An arginine on one of the target's helices sits at the heart of this site, met by tryptophan, aliphatic and acidic side chains from an antibody Fv. The target is a pyruvate/ketoisovalerate oxidoreductase catalytic domain-containing protein from unclassified Candidatus Aminicenantes. All structures and binding effects here are model predictions, and experiments might disagree.

Target sequence: MKETLEIRWHGRAGQGVVTAAVTLADVLSSEKGKHVQAFPEFGAEKRGAPILAFNRISQKPIRSHSQVYYPDIVVVTDPSLLGLVDISEGAKDDAIFLMNTTFDVPLVRERLNLGKRKIYALDAYSIARHELGRAIPNVPMVAALVKILSLMDLDKFRENIKVSLAKKLRPEVVEMNLRTIDRAFNEVKEG

Starting Fv: VH: QVQLQQSGPELVRPGASVKISCKASGYDLTGAIFNWVKQRPGQGLEWIGWIDSEQGDTKYNEKFKGKATLTVDKSSSTAFMQLSSLTSEDSAVYFCATQEGGQLGYWGQGTTVTVSS VL: DIVMTQAAFSNPVTLGTSASISCRSSKSAYDSTRGTLLYWYLQRPGQSPQLLIYRASNRASGVPDRFSGSGSGTDFALRISRVEAEDVGVYYCGQSEDLRFTFGTGTKLELK

The two are predicted to dock like this:
């Protein structure tokens, strides 16, 4: 088990990629002994442009603030990026990929030369459309990541996300997000 | 808080096409899902379909496949519906509505389409 | 295909008294994850529809507490206590299964 897990998020500006990384950090930081960073790549300001966000997760204080060059985990929040940017750049040989896509995973593996790395997928846009009424992949992708990395059990994750979201959102919207989390937990699959 | 402004009334001839618009404003509408609903004079509400403004994915009521084509301009939060091969049966008020959860919480003012020779 | 059945007119009511509007669905509106996907809308004369009730019994934001929804399975009702003149209009029930929306035929609220 690595002392510090490093996560690189690939998304598009305006789609809440940074918010996803921040949400993960907020939820995990309520756990004693966990130290979590979340930060964007500087300079990505055009709406729709490919952008990066990052997390570091450790049981020890994290002093580094550099970009994540060699991620343990690569998250792709928009399927249009799978042929547009090099999502494998710097990724470790044992890196795990989590993708918001309905594309055939064996085909994606071959076309992007991902080798024997683990690849997980879900249709986060469909989940968000049904449960939130908005095609925003943030919460389903965070939930899927928590599941595949076993960062927290579902009940604890639900409670932490509920507390975090209740600071900003009406109770009915919080419940929409909790249903989104449940679906993401059940629907994320290794391809 | 969400406001939906639809384009003005249309008077069109049979066999023609018409394109009506629905512009959303108020607060961040990223990923908003635009639904369209038909109401003929003195008749009830009939769901046409929806389009998501992020991916451009659509779902149609089977009755309207081939009649209605939904598109969206993501940068302006504006949805469009084109109605083709117009007949008198297409004379109606057409509403757009956006979702909150699985419900149609916000509605536009309606666009009257009149098909007349 | 789901069919939502409503009577075309309510029993006429006097201002300040109660009214009840019924809706029947050809298929259960219950979803084990999202609850009962049954909604009520009001369309006042010359206006757009407005959401009144979601998930069978929850009032939408800004809807007075004299509106209440009840029912389960296939049989649903909207109750309006202390009917006001502004409550005149057509009431539609609706449902959404897999984000496919179906509306009832509408019930016109009549005053004596």
């Amino acid at each position: 088990m690595k002392e510090t897990l490093e996560i690189r998020w690939h998304g598009r500006a305006g789609q809440g990629v940074v918010t996803a990384a921040v949400t993960l950090a907020d939820v995990l930081s309520s756990e004693k002994g966990k130290h979590v960073q979340a930060f964007p790549e500087f300079g990505a300001e055009k709406r729709g442009a490919p952008i990066l966000a990052f997390n570091r997760i450790s049981q020890k204080p994290i002093r580094s603030h550099s970009q994540v060059y060699y991620p343990d985990i690569v998250v792709v929040t928009d399927p249009s990026l799978l042929g547009l940017v090099d999502i494998s750049e710097g990724a470790k040989d044992d890196a795990i990929f989590l993708m918001n896509t309905t594309f055939d995973v064996p085909l994606v593996r071959e076309r992007l030369n991902l080798g024997k790395r683990k690849i997980y997928a879900l249709d986060a846009y469909s989940i968000a459309r049904h449960e939130l009424g908005r095609a925003i992949p943030n919460v389903p992708m965070v939930a899927a990541l928590v599941k595949i990395l076993s960062l927290m059990d579902l009940d604890k994750f639900r409670e932490n996300i509920k507390v975090s979201l209740a600071k900003k959102l009406r109770p009915e919207v919080v419940e929409m997000n909790l249903r989104t989390i449940d679906r993401a937990f059940n629907e994320v699959k290794e391809g | 808080q969400v406001q939906l402004q639809q384009s003005g009334p249309e008077l069109v001839r049979p066999g023609a096409s018409v394109k009506i618009s629905c512009k959303a404003s108020g607060y961040d509408l990223t990923g908003a899902i635009f639904n369209w609903v038909k109401q003929r004079p003195g008749q009830g509400l009939e769901w046409i379909g929806w389009i998501d403004s992020e991916q451009g994915d659509t779902k149609y009521n089977e009755k309207f496949k081939g009649k209605a084509t939904l598109t969206v301009d993501k940068s302006s939060s504006t949805a469009f519906m084109q109605l083709s091969s117009l007949t008198s049966e297409d004379s109606a008020v057409y509403f757009c509505a956006t979702q909150e959860g699985g419900q149609l919480g916000y509605w536009g003012q309606g666009t009257t389409v009149t098909v007349s020779s | 295909d789901i069919v939502m059945t409503q009577a075309a007119f309510s029993n006429p009511v006097t201002l300040g008294t109660s009214a009840s509007i019924s809706c029947r669905s050809s298929k259960s509106a219950y979803d084990s994850t999202r609850g009962t996907l049954l909604y009520w809308y009001l369309q006042r004369p010359g206006q757009s529809p407005q959401l009144l009730i979601y998930r069978a019994s929850n009032r939408a934001s800004g809807v007075p507490d004299r509106f209440s929804g009840s029912g389960s399975g296939t049989d649903f009702a909207l109750r309006i206590s202390r009917v006001e003149a502004e409550d005149v209009g057509v009431y539609y029930c609706g449902q959404s299964e897999d984000l496919r929306f179906t509306f009832g035929t509408g019930t016109k609220l009549e005053l004596k």

HC and LC mark the antibody's heavy and light chains, each numbered sequentially; residues without either label belong to the target. The arginine is Arg129. Each mutant is compared with the parent sequence, the best design so far.

## Mutant 1

HC Gly101 in CDR-H3 makes backbone hydrogen bonds with Leu132 and Gly133, HC Gly102 grazes His130, and LC Arg55 lies near the like-charged Arg179. Would HC G101W, HC G102H and LC R55W loosen the antibody's grip?

Prediction: Yes, greatly. No reliable pose emerges. Large rings may crowd the close backbone approach, though no single mutation can be blamed.

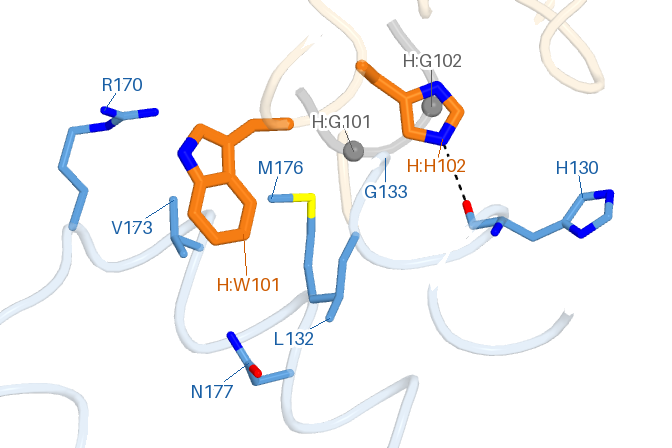
HC G101W and G102H near His130, Leu132 and Gly133, with old side chains gray, new ones orange and target residues blue. In every panel, a dashed line is a polar contact in that particular model; the text goes by what most predictions agree on, which may be fewer bonds.

## Mutant 2

LC Arg34 in CDR-L1 forms a salt bridge with Glu131, and LC Leu99 in CDR-L3 rests against Arg129 and His130. Are LC R34S and L99I together neutral for binding?

Prediction: No, they are strongly detrimental. The complex cannot be placed with confidence. Serine's short reach or isoleucine's different branching could cost packing against the helix.

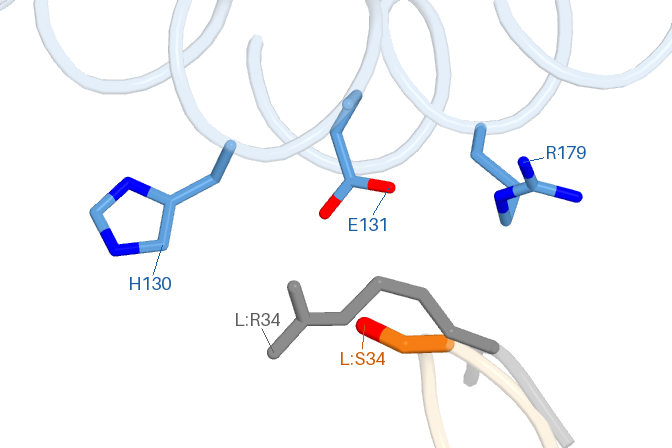
LC R34S, laid onto the parent's pose, near His130 and Glu131.

## Mutant 3

HC Asp57 in CDR-H2 forms a salt bridge with Arg129. Is binding diminished by HC D57E?

Prediction: No, it is enhanced, and the mutation is kept. The longer glutamate lies against Arg129 without the salt bridge, so the contacts do not clearly explain the gain.

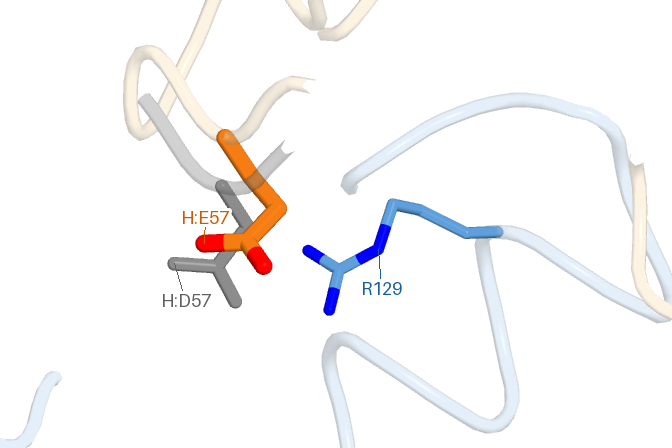
HC D57E beside Arg129.

## Mutant 4

HC Gln99 in CDR-H3 packs against Gly133, and LC Arg55 in CDR-L2 is close to Arg179. With HC Q99M and LC R55K, would the antibody lose grip?

Prediction: No, its grip would tighten, and both carry forward. Methionine still covers Gly133, and lysine still faces a like charge. A nonpolar chain may fit better over glycine, but the two effects cannot be separated.

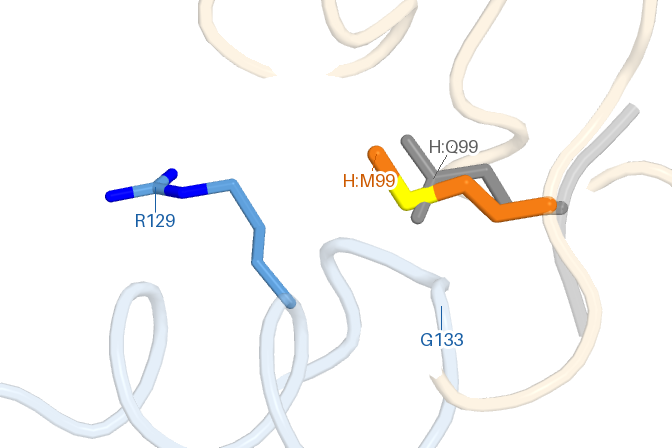
HC Q99M near Arg129 and Gly133.

## Mutant 5

HC Gly31 in CDR-H1 hydrogen-bonds to Ala135, backbone to backbone. LC Thr33 contacts Arg183, and LC Ser61 brushes Glu172. Is combining HC G31P, LC T33E and LC S61D a neutral change?

Prediction: No, it is very damaging, leaving no trustworthy pose. Proline restricts the backbone and lacks an amide hydrogen, which could disrupt the pairing with Ala135. The new aspartate might also repel Glu172.

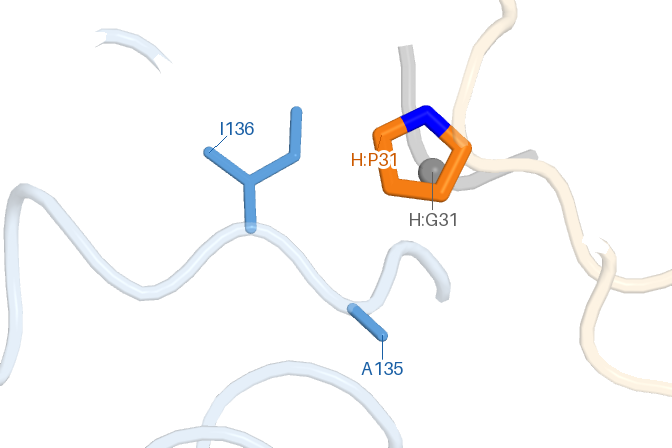
HC G31P near Ala135 and Ile136.

## Mutant 6

In CDR-H1, HC Gly31 pairs with Ala135, HC Ala32 just reaches Arg134, and HC Ile33 lies across Arg129, Gly133 and Arg134. Do HC G31N, A32V and I33L diminish binding?

Prediction: Yes, severely. The pose becomes uncertain. Reshaping three consecutive residues may spoil the fit against the target's loop, with each one's share unknown.

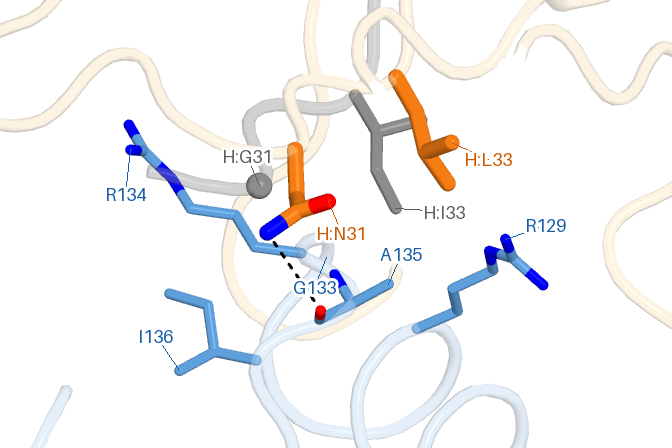
HC G31N and I33L near Arg129, Gly133, Arg134 and Ala135.

## Mutant 7

HC Ile33 and LC Leu99 both touch Arg129, the former also meeting Gly133 and Arg134, the latter His130. Would HC I33W with LC L99Y weaken the hold?

Prediction: Yes, sharply, and no dependable complex is found. There may be too little room around Arg129 for one or both aromatic rings.

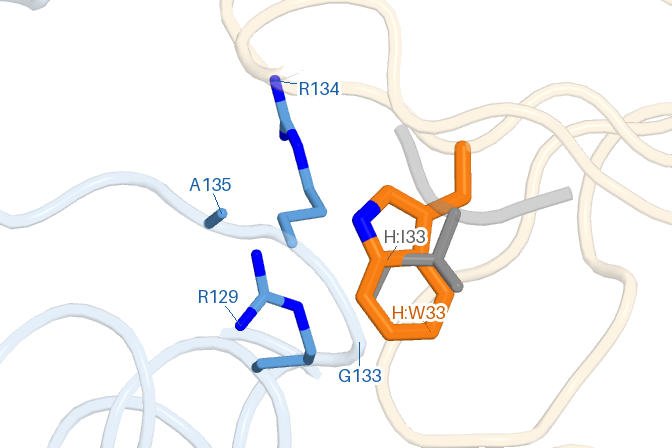
HC I33W near Arg129, Gly133 and Arg134.

## Mutant 8

HC Ile33 provides nonpolar contact with Arg129, Gly133 and Arg134. Is HC I33T alone neutral?

Prediction: No, it is highly detrimental. Threonine hydrogen-bonds to the Gly133 backbone and HC Asp28 gains a salt bridge with Arg134, but isoleucine's packing is gone. That close nonpolar fit appears to be worth more than the new polar contacts.

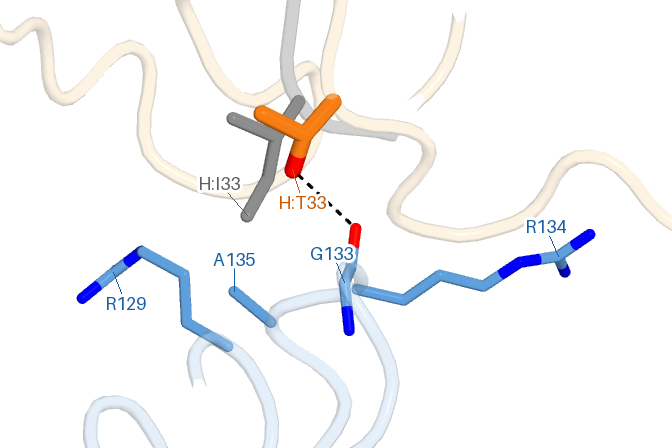
HC I33T beside Arg129, Gly133 and Arg134.

## Mutant 9

LC Arg34 lies against His130 and Glu131, hydrogen-bonding to the former's backbone and forming a salt bridge with the latter. Is binding reduced by LC R34K?

Prediction: No, it is about the same, and the parent stays. Lysine keeps the packing, loses the polar bonds and comes near the like-charged Arg183. Those bonds therefore seem dispensable.

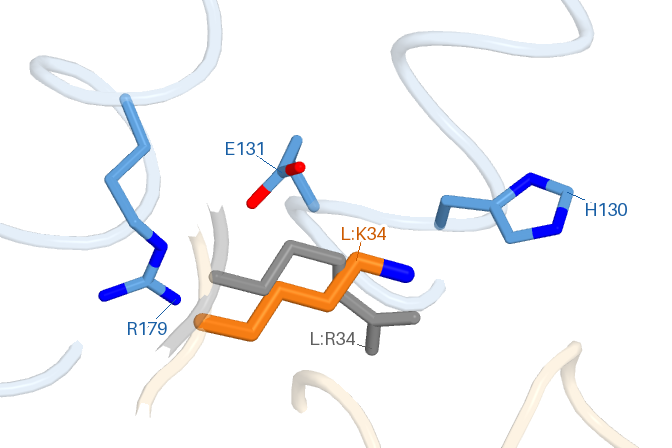
LC R34K beside His130 and Glu131.

## Mutant 10

HC Gly102 skims His130, LC Arg34 bonds with His130 and Glu131, and LC Asp98 hydrogen-bonds to His130. Would HC G102P, LC R34Y and LC D98E cost the antibody grip?

Prediction: No, it would hold more tightly, and all three are kept. Tyrosine spans His130, Glu131 and Arg183, hydrogen-bonding to the last. Proline lightly touches His130 and Glu131, while glutamate only grazes His130. Broader packing or a stiffer CDR-H3 could explain the gain.

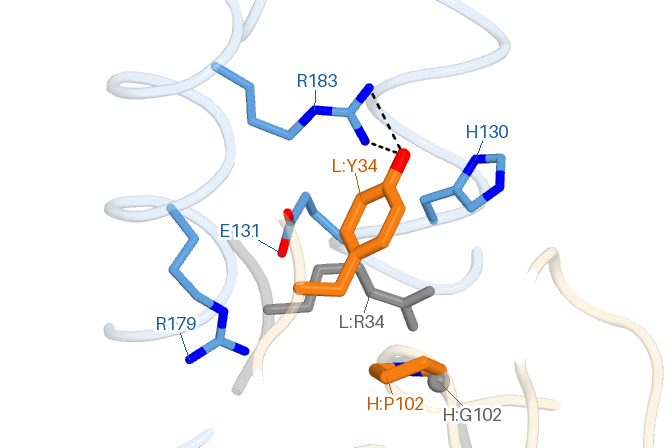
LC R34Y and HC G102P near His130, Glu131 and Arg183.

## Mutant 11

HC Ala32 is at the edge of contact with Arg134, HC Gly105 has no consistent target contact, and LC Lys55 sits near Arg179. Are HC A32L, HC G105R and LC K55R collectively neutral?

Prediction: No, they are beneficial, and all enter the parent sequence. Leucine packs against Arg134. The restored LC Arg55 forms a salt bridge with Glu131 and lies against Arg179 despite their like charges. HC Arg105 makes no lasting contact. The added interactions may help, but none is tested alone.

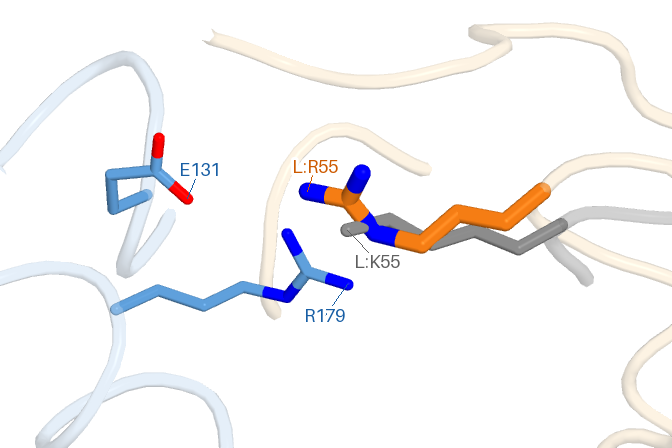
LC K55R near Glu131 and Arg179.

## Mutant 12

In the current parent, LC Tyr34 rests on His130 and Arg183, without its earlier hydrogen bond. Does LC Y34F diminish binding?

Prediction: No, it is essentially undiminished; the parent is retained. Phenylalanine touches the same residues, suggesting that the hydroxyl adds little.

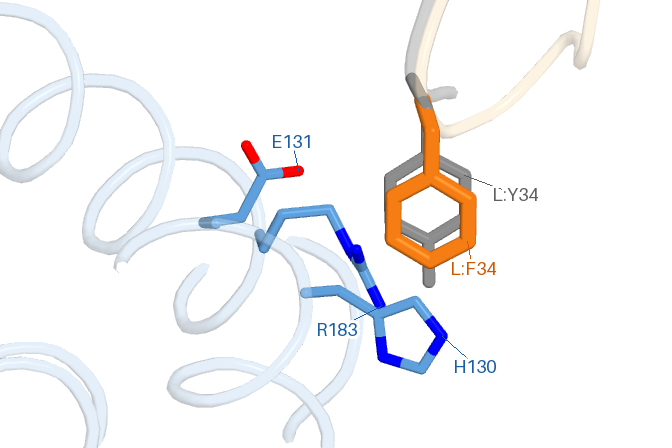
LC Y34F beside His130 and Arg183.

## Mutant 13

HC Leu32 contacts Arg134, HC Glu57 contacts Arg129, and LC Tyr34 meets His130 and Arg183. Would the reversions HC L32A, HC E57D and LC Y34R loosen the grip?

Prediction: No, it would stay about the same, so the parent stands. Alanine scarcely reaches Arg134, but aspartate regains its salt bridge with Arg129. Arginine packs against His130 and makes a backbone hydrogen bond with Arg179, while nearing Arg183. Either these effects offset one another or the positions matter little in this background.

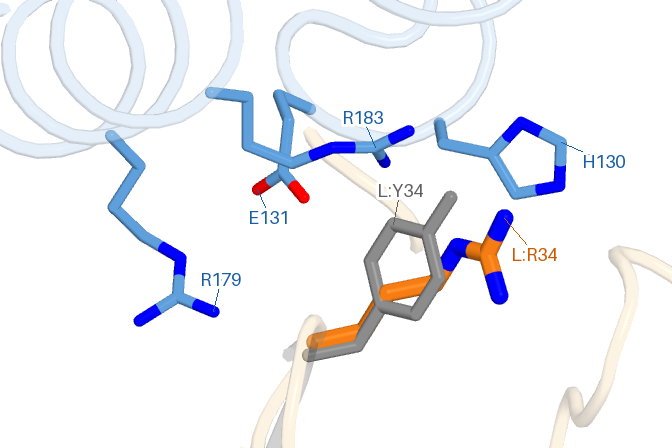
LC Y34R near His130, Arg179 and Arg183.

## Mutant 14

HC Met99 covers Gly133, and HC Gly101 makes a backbone hydrogen bond with Leu132. Is pairing HC M99H with G101L neutral?

Prediction: No, it is far worse for binding. The antibody shifts, and neither new residue keeps steady contact. HC Ile33 loses Gly133, and HC Glu100 loses Val173. Added bulk at HC position 101 may displace the loop, although histidine could contribute.

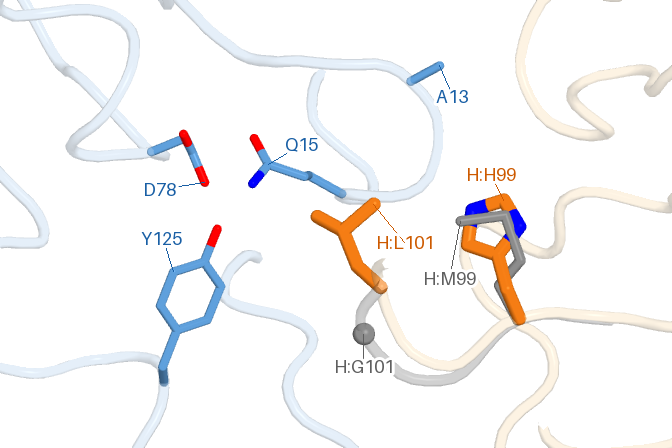
HC G101L and M99H, with the parent laid onto the new pose, and target residues Ala13, Gln15, Asp78 and Tyr125.

## Mutant 15

HC Glu100 forms a salt bridge with Arg170, packs against Val173 and Met176, and lies near the like-charged Glu172. LC Tyr34 contacts His130 and Arg183, and LC Ser61 brushes Arg170 and Glu172. Is binding weakened by HC E100L, LC Y34R and LC S61T?

Prediction: No, it is largely unchanged, and none is adopted. Leucine retains only Met176, arginine packs against His130 near Arg183, and threonine remains peripheral. Relief of the repulsion from Glu172 may balance the lost salt bridge.

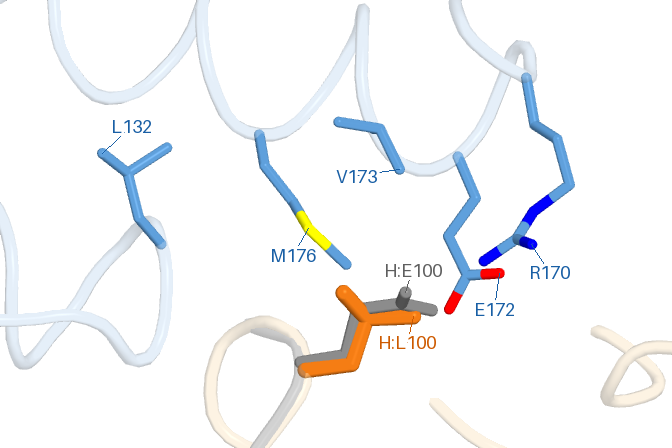
HC E100L near Arg170, Glu172, Val173 and Met176.

## Mutant 16

HC Gly101 meets Leu132 through a backbone hydrogen bond. Would HC G101E alone make the antibody lose grip?

Prediction: Yes, drastically; no credible pose remains. Tryptophan and leucine here also accompanied large losses, so this position probably needs glycine's small size or backbone freedom.

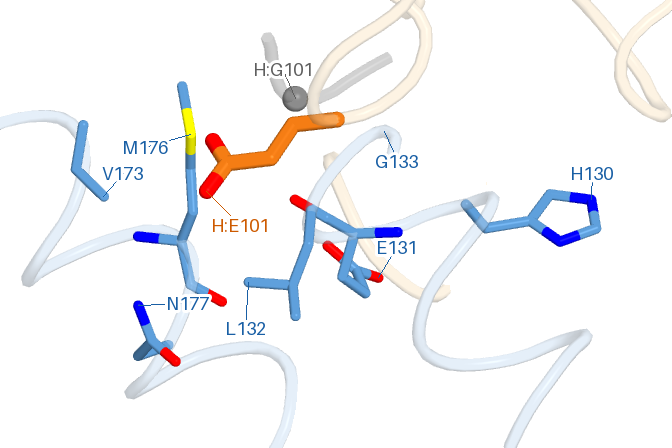
HC G101E, laid onto the parent's pose, near Leu132, Gly133 and Met176.

## The resulting design

Mutant 11 is the best overall, with a confidently modelled interface and far better predicted binding than the start. It carries HC A32L, D57E, Q99M, G102P and G105R, plus LC R34Y and D98E.

Final Fv: VH: QVQLQQSGPELVRPGASVKISCKASGYDLTGLIFNWVKQRPGQGLEWIGWIDSEQGETKYNEKFKGKATLTVDKSSSTAFMQLSSLTSEDSAVYFCATMEGPQLRYWGQGTTVTVSS VL: DIVMTQAAFSNPVTLGTSASISCRSSKSAYDSTYGTLLYWYLQRPGQSPQLLIYRASNRASGVPDRFSGSGSGTDFALRISRVEAEDVGVYYCGQSEELRFTFGTGTKLELK

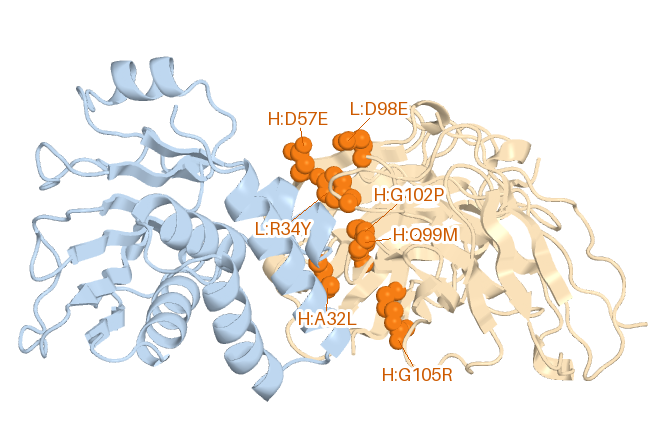
The whole final complex, with the target pale blue, the antibody pale orange and side chains that differ from the start as orange spheres.

## What this target wants

The predictions favor a close fit along Arg129 to Ala135. The clearest needs are HC Gly101, whose backbone meets Leu132, and HC Ile33, whose nonpolar side chain spans Arg129, Gly133 and Arg134. HC Gly31 and LC Leu99 also look worth keeping, though they are changed only in combinations.

In the favored design, HC Trp50 and the acidic HC Asp52 and Glu57 surround Arg129, HC Met99 covers Gly133, and LC Arg55 pairs with Glu131. LC position 34 accepts a long or aromatic side chain against His130, and the salt bridge from HC Glu100 appears replaceable.

The predictions argue against bulky side chains at HC position 101, crowding around Arg129, and trading the packing of HC Ile33 for a hydrogen bond.